# Designing a minibinder for YgiN

The target is the bacterial quinol monooxygenase YgiN.

Target sequence: MAQRLTVEFFVKAGMEADFEALALPAAARVRADDPGCLQYHFFHALGDSTKYVLVEAWDTAENLAAHGASPAIAGMRELGPLLAERSILHRYED

Starting binder: QLPKGVYFTEEEMEFARFIVAVFLKFLNRFKPKSKKEKKQVKQAKKLLKENKDDFFERYLTDEEFAKIINQLIKLYIKDKKKQ

The two are predicted to dock like this:
């Protein structure tokens, strides 16, 4: 069963380029290396340069769990200083 | 002052419990083939059972916990490749 989640990020004004410099290579590593990744892309809000959403899809619950507890999550902690407020994670029920 | 860095939303806590449940199911069916793997399974099971509600907090703040969980993830990936 495919697993789907979103993570909303609210970046400090003026730190958008710094955020992308860290986030885009990290997302590329996830897509290349994490088993079962079907989607892992950042989307940018039209008209609001500070708002991003990461959209994720995984082929199985196990592969999502391996990603969620992986060094990739620890690497995403480096994004924290760039955020204006806490990110919002939402996992969708099937 | 309140500990600001330790707050998790209910949805994040549900996601943590989901991760723990999935890995416990894996570990219950996994058959270790070496002494190293037996130790890894034993350590991971203990930590997951003890931290069902605070998995993310421990993973983010306790380097030894994170190391054991990272070893579990490697074991899972290795096992999946052999299937």
């Amino acid at each position: 069963m495919a697993q789907r989640l979103t993570v909303e990020f609210f970046v400090k004004a003026g730190m958008e380029a710094d955020f992308e410099a860290l986030a885009l290579p990290a997302a590329a590593r996830v897509r290349a290396d994490d088993p079962g990744c079907l989607q892992y892309h950042f989307f940018h809000a039209l008209g609001d340069s500070t708002k991003y959403v990461l959209v994720e899809a995984w082929d199985t619950a196990e592969n999502l769990a391996a990603h969620g507890a992986s060094p990739a999550i620890a690497g995403m902690r480096e994004l924290g200083p760039l955020l204006a407020e806490r990110s919002i994670l939402h996992r969708y029920e099937d | 002052q309140l500990p600001k860095g330790v707050y998790f939303t209910e949805e994040e806590m549900e996601f943590a419990r989901f991760i723990v449940a999935v890995f416990l199911k894996f570990l219950n069916r996994f058959k270790p083939k070496s002494k190293k793997e037996k130790k890894q399974v034993k350590q991971a099971k203990k930590l997951l059972k003890e931290n069902k509600d605070d998995f993310f907090e421990r993973y983010l703040t306790d380097e030894e916990f994170a190391k054991i969980i990272n070893q579990l993830i490697k074991l899972y990936i290795k096992d999946k490749k052999k299937q």

All structures and binding effects here are computed predictions, not measurements.

## Mutant 1

Problem: Binder Phe18, Val22 and Phe23, on helix 1, cover the target helix around Ala61, Ala65 and Ala66. Binder Tyr76 hydrogen-bonds to target Asn63. Would F18V/V22A/F23L/Y76I likely compromise the binder's hold?

Solution: Yes, the predicted hold weakens, and no reliable pose emerges. Every swap shrinks a contacting side chain, probably leaving this alanine-rich surface poorly covered. The starting binder remains the working design.

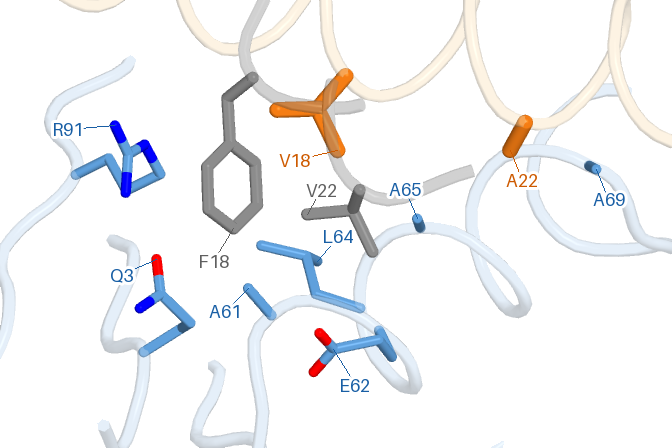
F18V and V22A near target Ala61, Glu62 and Ala65, with old side chains gray, new ones orange and target residues blue. Here and below, any dashes link polar atoms that lie close in one sampled model; a bond that most other predictions lack is treated as absent in the text.

## Mutant 2

Problem: Gln1 and Pro3, in the binder's opening loop, make no lasting target contact. Would Q1S/P3L help or hurt?

Solution: Help, by prediction. Neither new residue settles against the target, so contacts do not explain the gain. This becomes the working design.

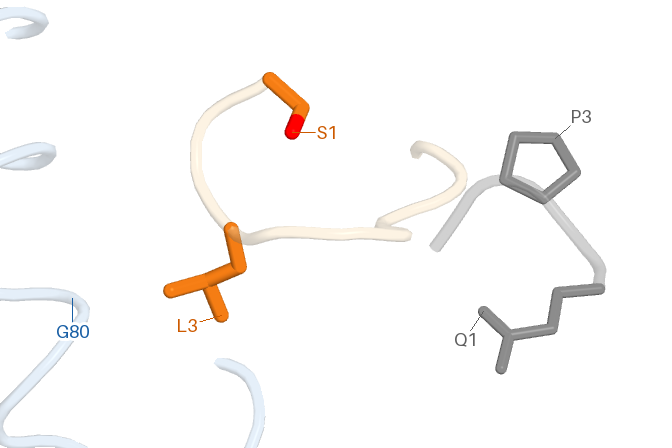
Q1S and P3L near target Gly80, with the old binder overlaid on the new pose.

## Mutant 3

Problem: Binder Ile19 lies against target Ala65 and Gly68. On binder helix 3, Phe56 meets target Ile73, and Leu60's backbone bonds to target Arg77. Binder Leu2 is free. Should L2I/I19L/F56L/L60V bind better or worse than the working design?

Solution: Much worse, the model says, and it cannot place the binder with confidence. These conservative swaps change branching or size, which may matter against a close-fitting surface.

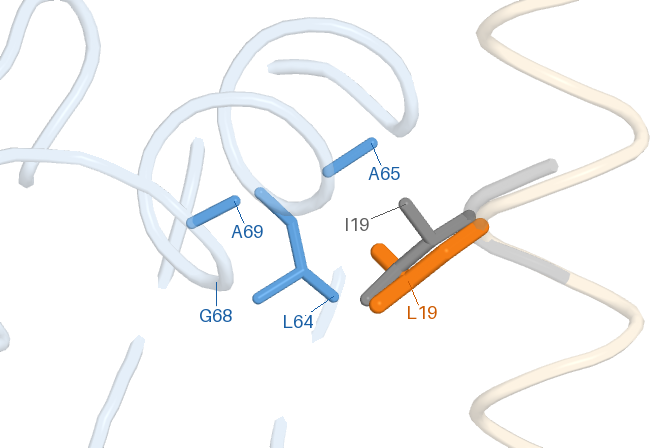
I19L beside target Ala65 and Gly68.

## Mutant 4

Problem: Binder Leu60 has its backbone bond to target Arg77, while Ile69, on helix 4, grazes target Ala69. Is L60F/I69M likely to loosen the grip?

Solution: Yes, the predicted loss is large. With no dependable pose to inspect, we cannot blame either swap alone.

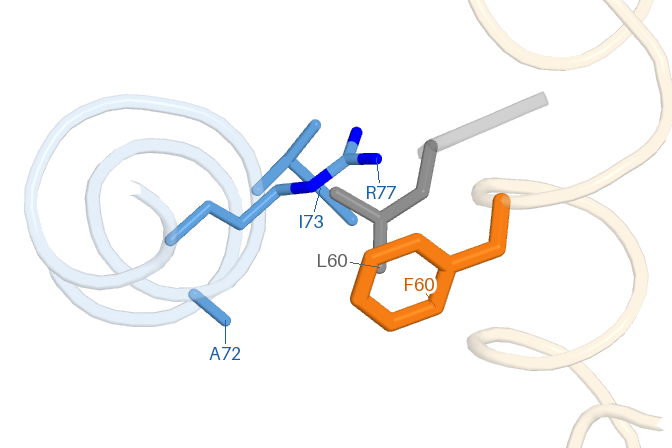
L60F near target Ile73 and Arg77.

## Mutant 5

Problem: Binder Phe18 rests on target Ala61, Leu64 and Arg91, and binder Tyr76 on target Glu62, Asn63 and Ala66. Binder Leu3 and Lys74 have no steady partners. Does L3F/F18L/K74E/Y76I help or hurt?

Solution: It is predicted to hurt badly. The pose shifts, Leu18 only skims target Ala65 and Arg91, and Ile76 loses contact. The missing rings are plausible causes, and isoleucine cannot replace tyrosine's hydrogen bond to Asn63.

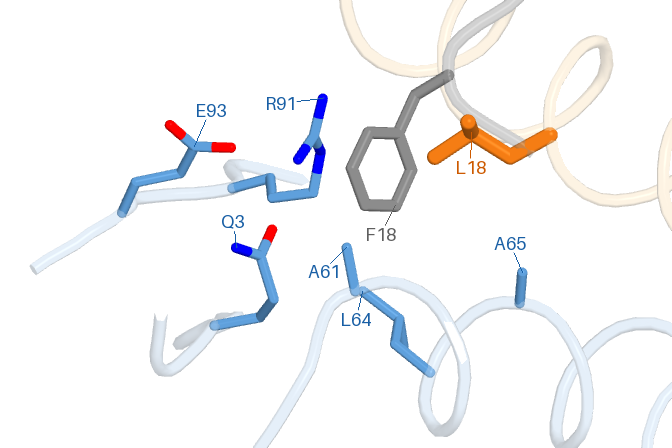
F18L among target Ala61, Leu64, Ala65 and Arg91.

## Mutant 6

Problem: The backbones of binder Tyr7 and Leu60 bond to target Arg86 and Arg77, respectively. Binder Phe23 covers target Ala65, Ala66 and Ala69, and binder Lys80 bonds to target Asn63. If we ordered Y7W/F23I/L60W/K80L, should we expect better or worse binding?

Solution: Neither; predicted binding is about the same, so we keep the working design. Both backbone bonds survive, and Trp60 spreads over target Ile73, Ala74 and Arg77. However, Ile23 makes little contact, and Leu80 trades its hydrogen bond for packing on target Glu62. Gains and losses may cancel.

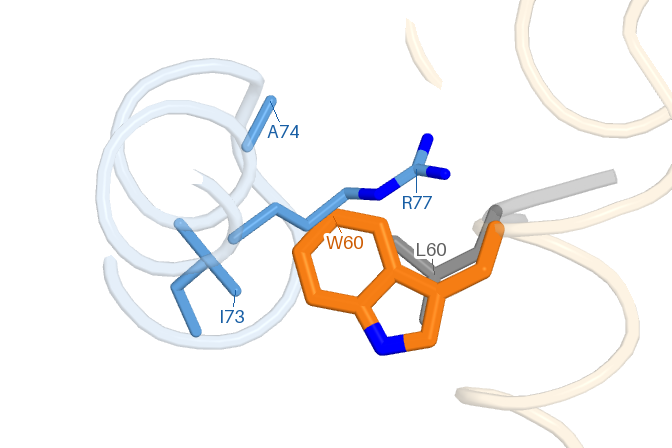
L60W with target Ile73, Ala74 and Arg77.

## Mutant 7

Problem: Binder Tyr7 bonds through its backbone to target Arg86, and binder Ile73, on helix 4, sits on target Ala66, Ala69 and Ser70. Would Y7D/I73S compromise the hold?

Solution: Yes, severely, according to the prediction. Asp7 keeps the backbone bond. Ser73 hydrogen-bonds to target Ala66's backbone but gives up Ala69 and Ser70, probably a poor exchange for nonpolar packing.

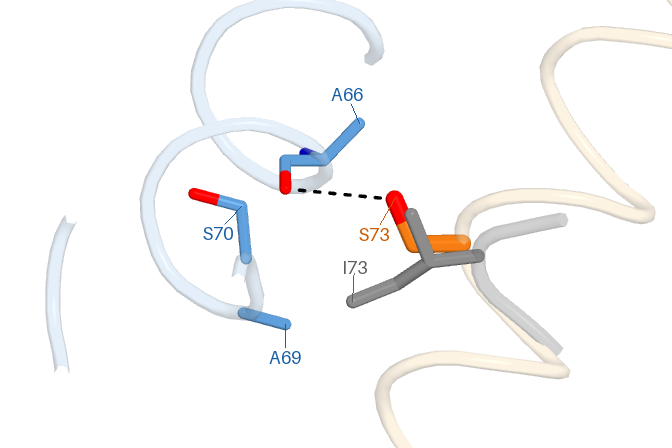
I73S beside target Ala66, Ala69 and Ser70.

## Mutant 8

Problem: Target Arg86 is brushed by binder Val6, bonded to Tyr7's backbone and salt-bridged to Glu12. Binder Phe23 covers target Ala65, Ala66 and Ala69. Will V6L/Y7N/E12D/F23Y help or hurt?

Solution: Hurt, with a steep predicted drop and no trustworthy pose. The shorter Asp12 may not reach Arg86, and Tyr23's hydroxyl may suit the alanines poorly, but both are guesses.

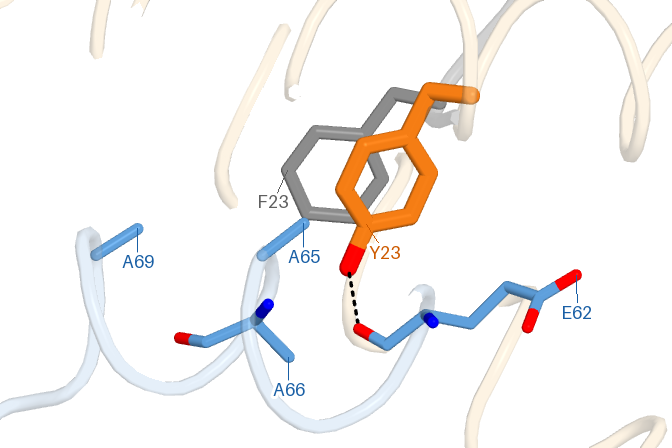
F23Y near target Ala65, Ala66 and Ala69.

## Mutant 9

Problem: Binder Thr9 leans on target Arg86 from the opening loop, and binder Asn70 just reaches target Ala69 from helix 4. Is T9S/N70Q expected to bind better or worse?

Solution: Worse; predicted binding drops. Ser9, a methyl group smaller, hardly meets Arg86, and Gln70 finds no steady partner. These modest losses may contribute.

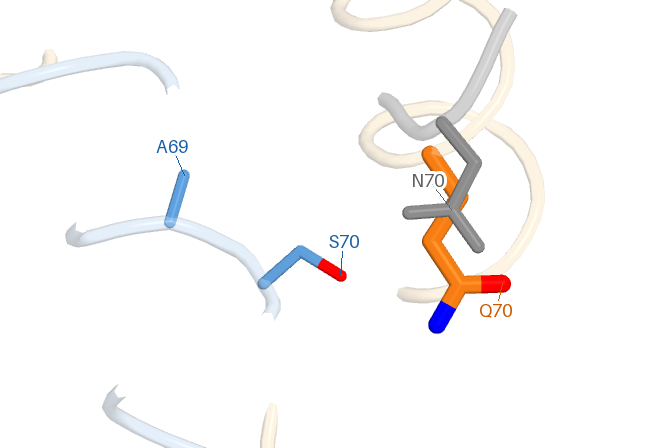
N70Q near target Ala69 and Ser70.

## Mutant 10

Problem: Binder Tyr7 and Leu60 make backbone bonds to target Arg86 and Arg77, while binder Ile68 has no target partner. Would Y7D/L60F/I68T weaken the hold?

Solution: Yes, the computed hold is far weaker. Asp7 retains its bond, Phe60 packs against Arg77 instead of bonding, and binder Lys80 loses its bond to target Asn63. Both Y7D mutants fare badly, hinting that the ring matters, though neither isolates it.

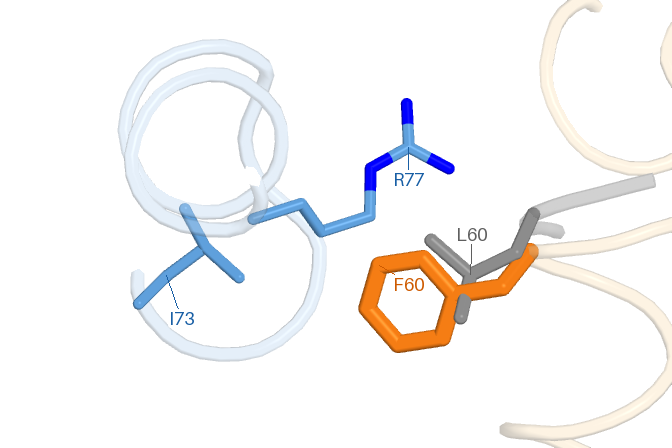
L60F with target Ile73 and Arg77.

## Mutant 11

Problem: Binder Phe8 grazes target Arg86, which forms a salt bridge with Glu12 on binder helix 1. Does F8D/E12D help or hurt?

Solution: It hurts greatly in the model. Asp8 takes over the salt bridge, leaving Asp12 brushing target Leu89. Binder Tyr7 and Glu11 lose their hydrogen bonds to target Arg86 and His90. Moving the charge apparently disturbs its neighbors.

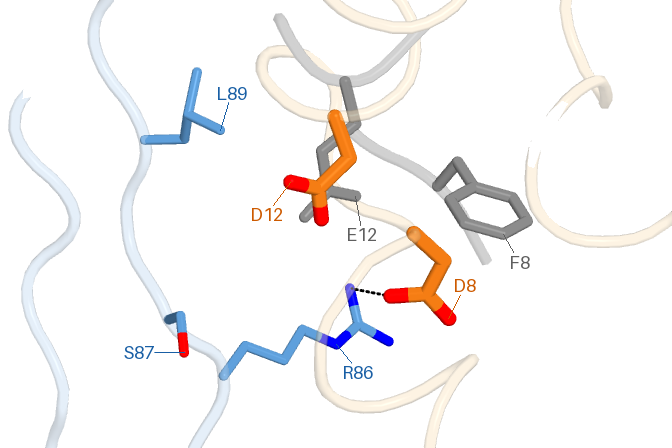
F8D and E12D near target Arg86, Ser87 and Leu89.

## Mutant 12

Problem: On binder helix 4, Ile77 lightly touches target Pro35, and Lys80 packs against and bonds to target Asn63. Binder Leu3 is unengaged. Would an order for L3V/I77L/K80E likely bring a better or worse binder?

Solution: A worse one, by prediction. Leu77 settles on Pro35, and Glu80 keeps the hydrogen bond but not the packing. Its negative charge may be unwelcome near target Asp59, though contacts leave the cause unclear.

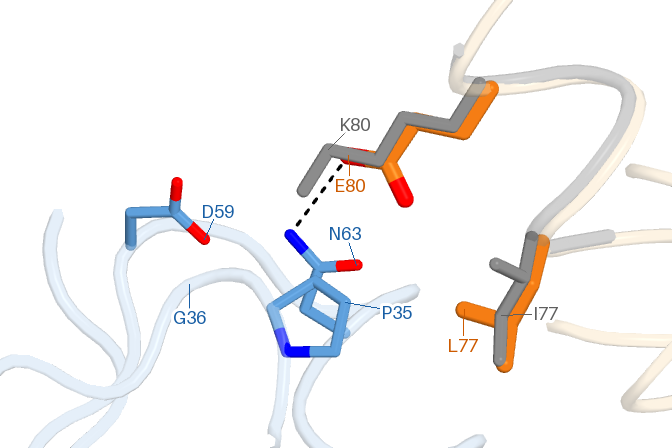
I77L and K80E near target Pro35, Asp59 and Asn63.

## Mutant 13

Problem: On binder helix 3, Phe55 rests on target Ala69, and Leu60's backbone bonds to target Arg77. Binder Leu3 has no steady contact. Is L3N/F55M/L60D likely to compromise the hold?

Solution: Yes, the modelled hold slackens. Asp60 gains a salt bridge with Arg77, but Met55 scarcely reaches Ala69, and binder Tyr59 loses that residue too. An exposed charge pair probably cannot repay the lost packing.

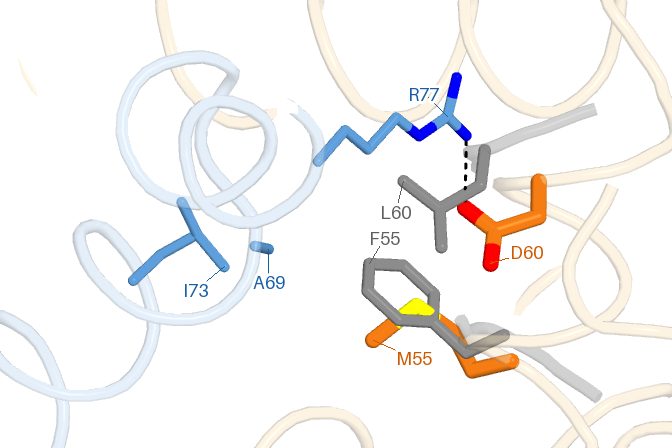
F55M and L60D with target Ala69, Ile73 and Arg77.

## Mutant 14

Problem: Binder Lys4 is free, Thr9 leans on target Arg86, Leu60's backbone bonds to target Arg77, and Asn70 grazes target Ala69. Would K4D/T9S/L60F/N70Q help or hurt?

Solution: Help, with a large predicted gain, giving a new working design. Asp4 makes a backbone hydrogen bond with Arg77, Phe60 packs against that arginine, and Gln70 meets target Pro71. Ser9 only brushes Arg86, but binder Leu3 now reaches target Phe9 and Met76.

The other three swaps have all appeared in losing mutants, so K4D is a tempting explanation: it removes a positive charge near an arginine. It is never tested alone, however, and the combination may be what matters.

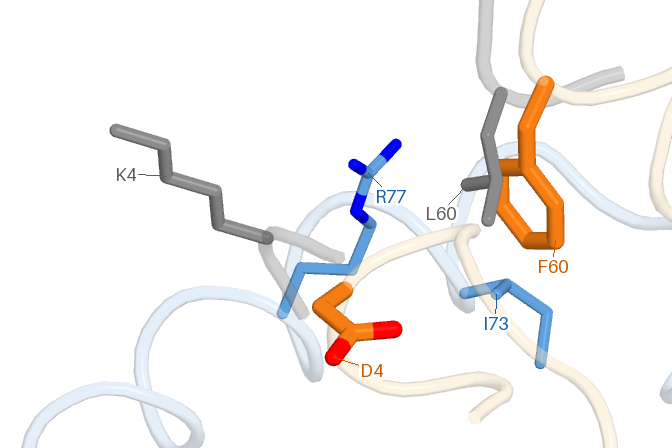
K4D and L60F near target Ile73 and Arg77.

## Mutant 15

Problem: Binder Leu3 nestles against target Phe9, Met76 and Gly80. Binder Phe23 covers target Ala65 and Ala66, and Phe56 skims target Gly68. Should L3H/F23V/F56H bind better or worse?

Solution: Far worse, the prediction says. Both histidines lose contact, and Val23 hardly touches Ala65. A polar ring likely suits Leu3's greasy patch poorly.

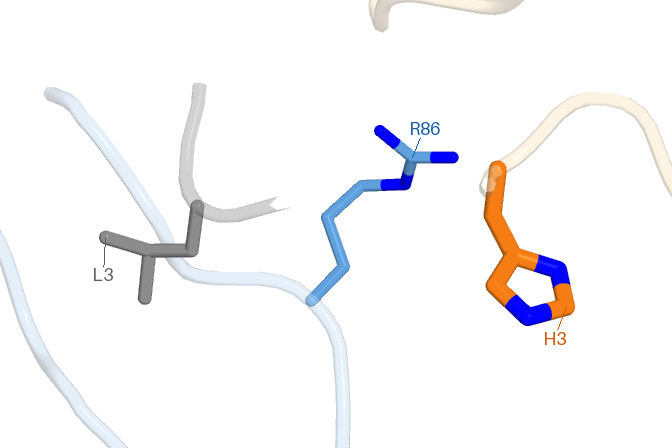
L3H and target Arg86, with the old binder overlaid on the new pose.

## Mutant 16

Problem: Binder Ile73 packs against target Ala66 and Ala69, while Asp79, on the same binder helix, has no target partner. Would I73S/D79Y loosen the grip?

Solution: Yes, predicted binding falls. Tyr79 stays unengaged, and Ser73 again bonds to target Ala66's backbone, while binder Phe55 again leaves target Ala69. The repetition suggests that position 73 needs nonpolar bulk.

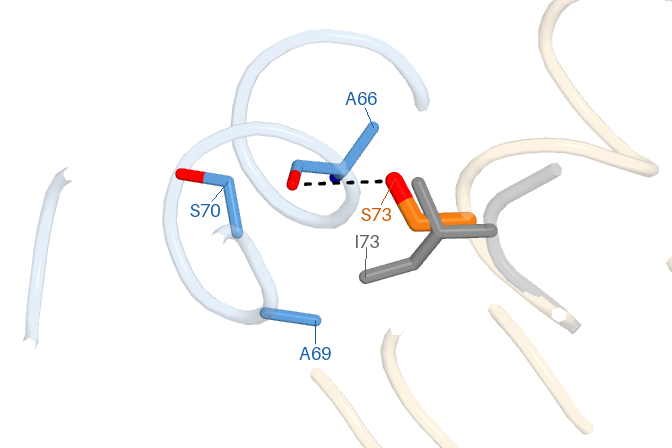
I73S near target Ala66, Ala69 and Ser70.

## Mutant 17

Problem: Binder Glu11 lies along target strand residues Leu89 and His90. Binder Tyr76 covers target Glu62 and Ala66 and bonds to Asn63. Does E11Y/Y76L help or hurt?

Solution: It is predicted to hurt. Tyr11 adds target Ile88, but Leu76 keeps only Glu62. The pose shifts, costing binder Glu12 its salt bridge and Leu3 its packing on target Phe9 and Met76. Tyr76 may help fix the binder's orientation.

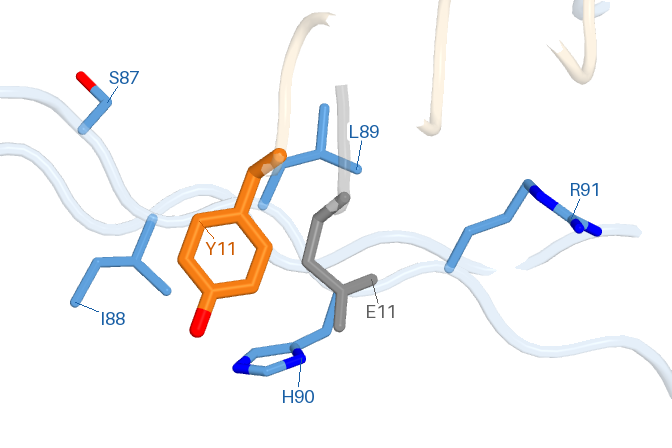
E11Y beside target Ile88, Leu89 and His90.

## Mutant 18

Problem: Binder Val22 touches target Ala61, Glu62 and Ala65, and binder Phe23 covers target Ala65 and Ala66. The binder's own Ala66 has no steady target contact. Is V22T/F23L/A66M worth ordering: should it bind better or worse?

Solution: Better; predicted binding improves, and this becomes the working design. Thr22 keeps Glu62 and Ala65, while Leu23 and Met66 merely graze target Ala69 and Ala74, respectively. The benefit may be indirect: binder Phe18 gains Ala65, Phe60 gains a backbone bond to target Arg77, and Ile77 packs on target Pro35.

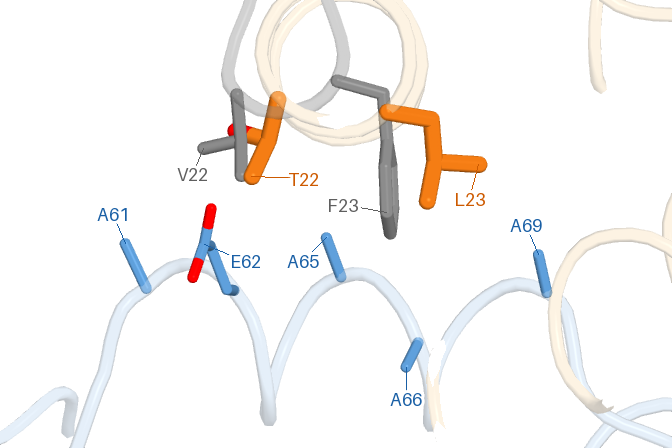
V22T and F23L near target Glu62, Ala65 and Ala69.

## Mutant 19

Problem: Binder Phe18 spans target Ala61, Leu64, Ala65 and Arg91, while binder loop residue Phe30 has no target partner. Would F18V/F30Y compromise the hold?

Solution: Yes, the predicted hold weakens sharply. Val18 barely reaches Arg91, Tyr30 remains free, and binder Leu3 loses target Phe9, Met76 and Leu83. Valine is probably too small to bridge the target's helix and strand.

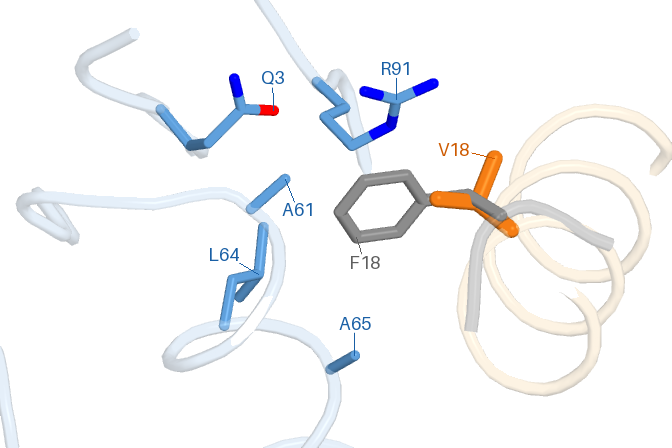
F18V among target Ala61, Leu64, Ala65 and Arg91.

## What does YgiN want from a binder?

The best design is mutant 18, carrying Q1S/P3L, K4D/T9S/L60F/N70Q and V22T/F23L/A66M. It is predicted to bind far better than the starting binder, with a confidently modelled interface.

Final sequence: SLLDGVYFSEEEMEFARFIVATLLKFLNRFKPKSKKEKKQVKQAKKLLKENKDDFFERYFTDEEFMKIIQQLIKLYIKDKKKQ

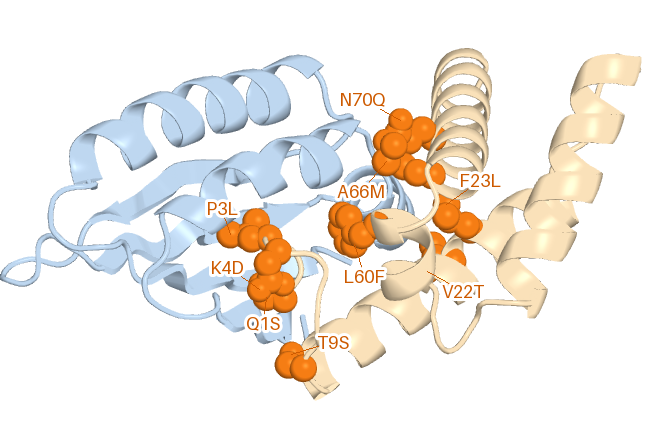
The final complex, with the target pale blue, the binder pale orange and side chains that differ from the start as orange spheres.

The predictions favor broad nonpolar coverage of the target from Ala61 to Ala69. Binder Phe15 and Phe18 link this stretch to target Arg91, while Ile19, Phe55, Tyr59 and Ile73 cover its small side chains. Position 22 accepts threonine, and position 23 can be leucine in the right company.

At the edges, they favor binder Leu3 against target Phe9, Met76 and Leu83, and, depending on accompanying swaps, Phe60 against target Ile73 and Arg77. They also favor keeping the hydrogen bonds from binder Tyr76 to target Asn63, Tyr59 to the backbone of target Ala69 and Ser70, Glu11 to target His90, and Tyr7's backbone to target Arg86.

They disfavor smaller residues at binder positions 18 and 76, serine at 73, and aspartate at 7 or 12, although each is tested only alongside other swaps. A new salt bridge or hydrogen bond is no guarantee of better predicted binding when it costs existing contacts.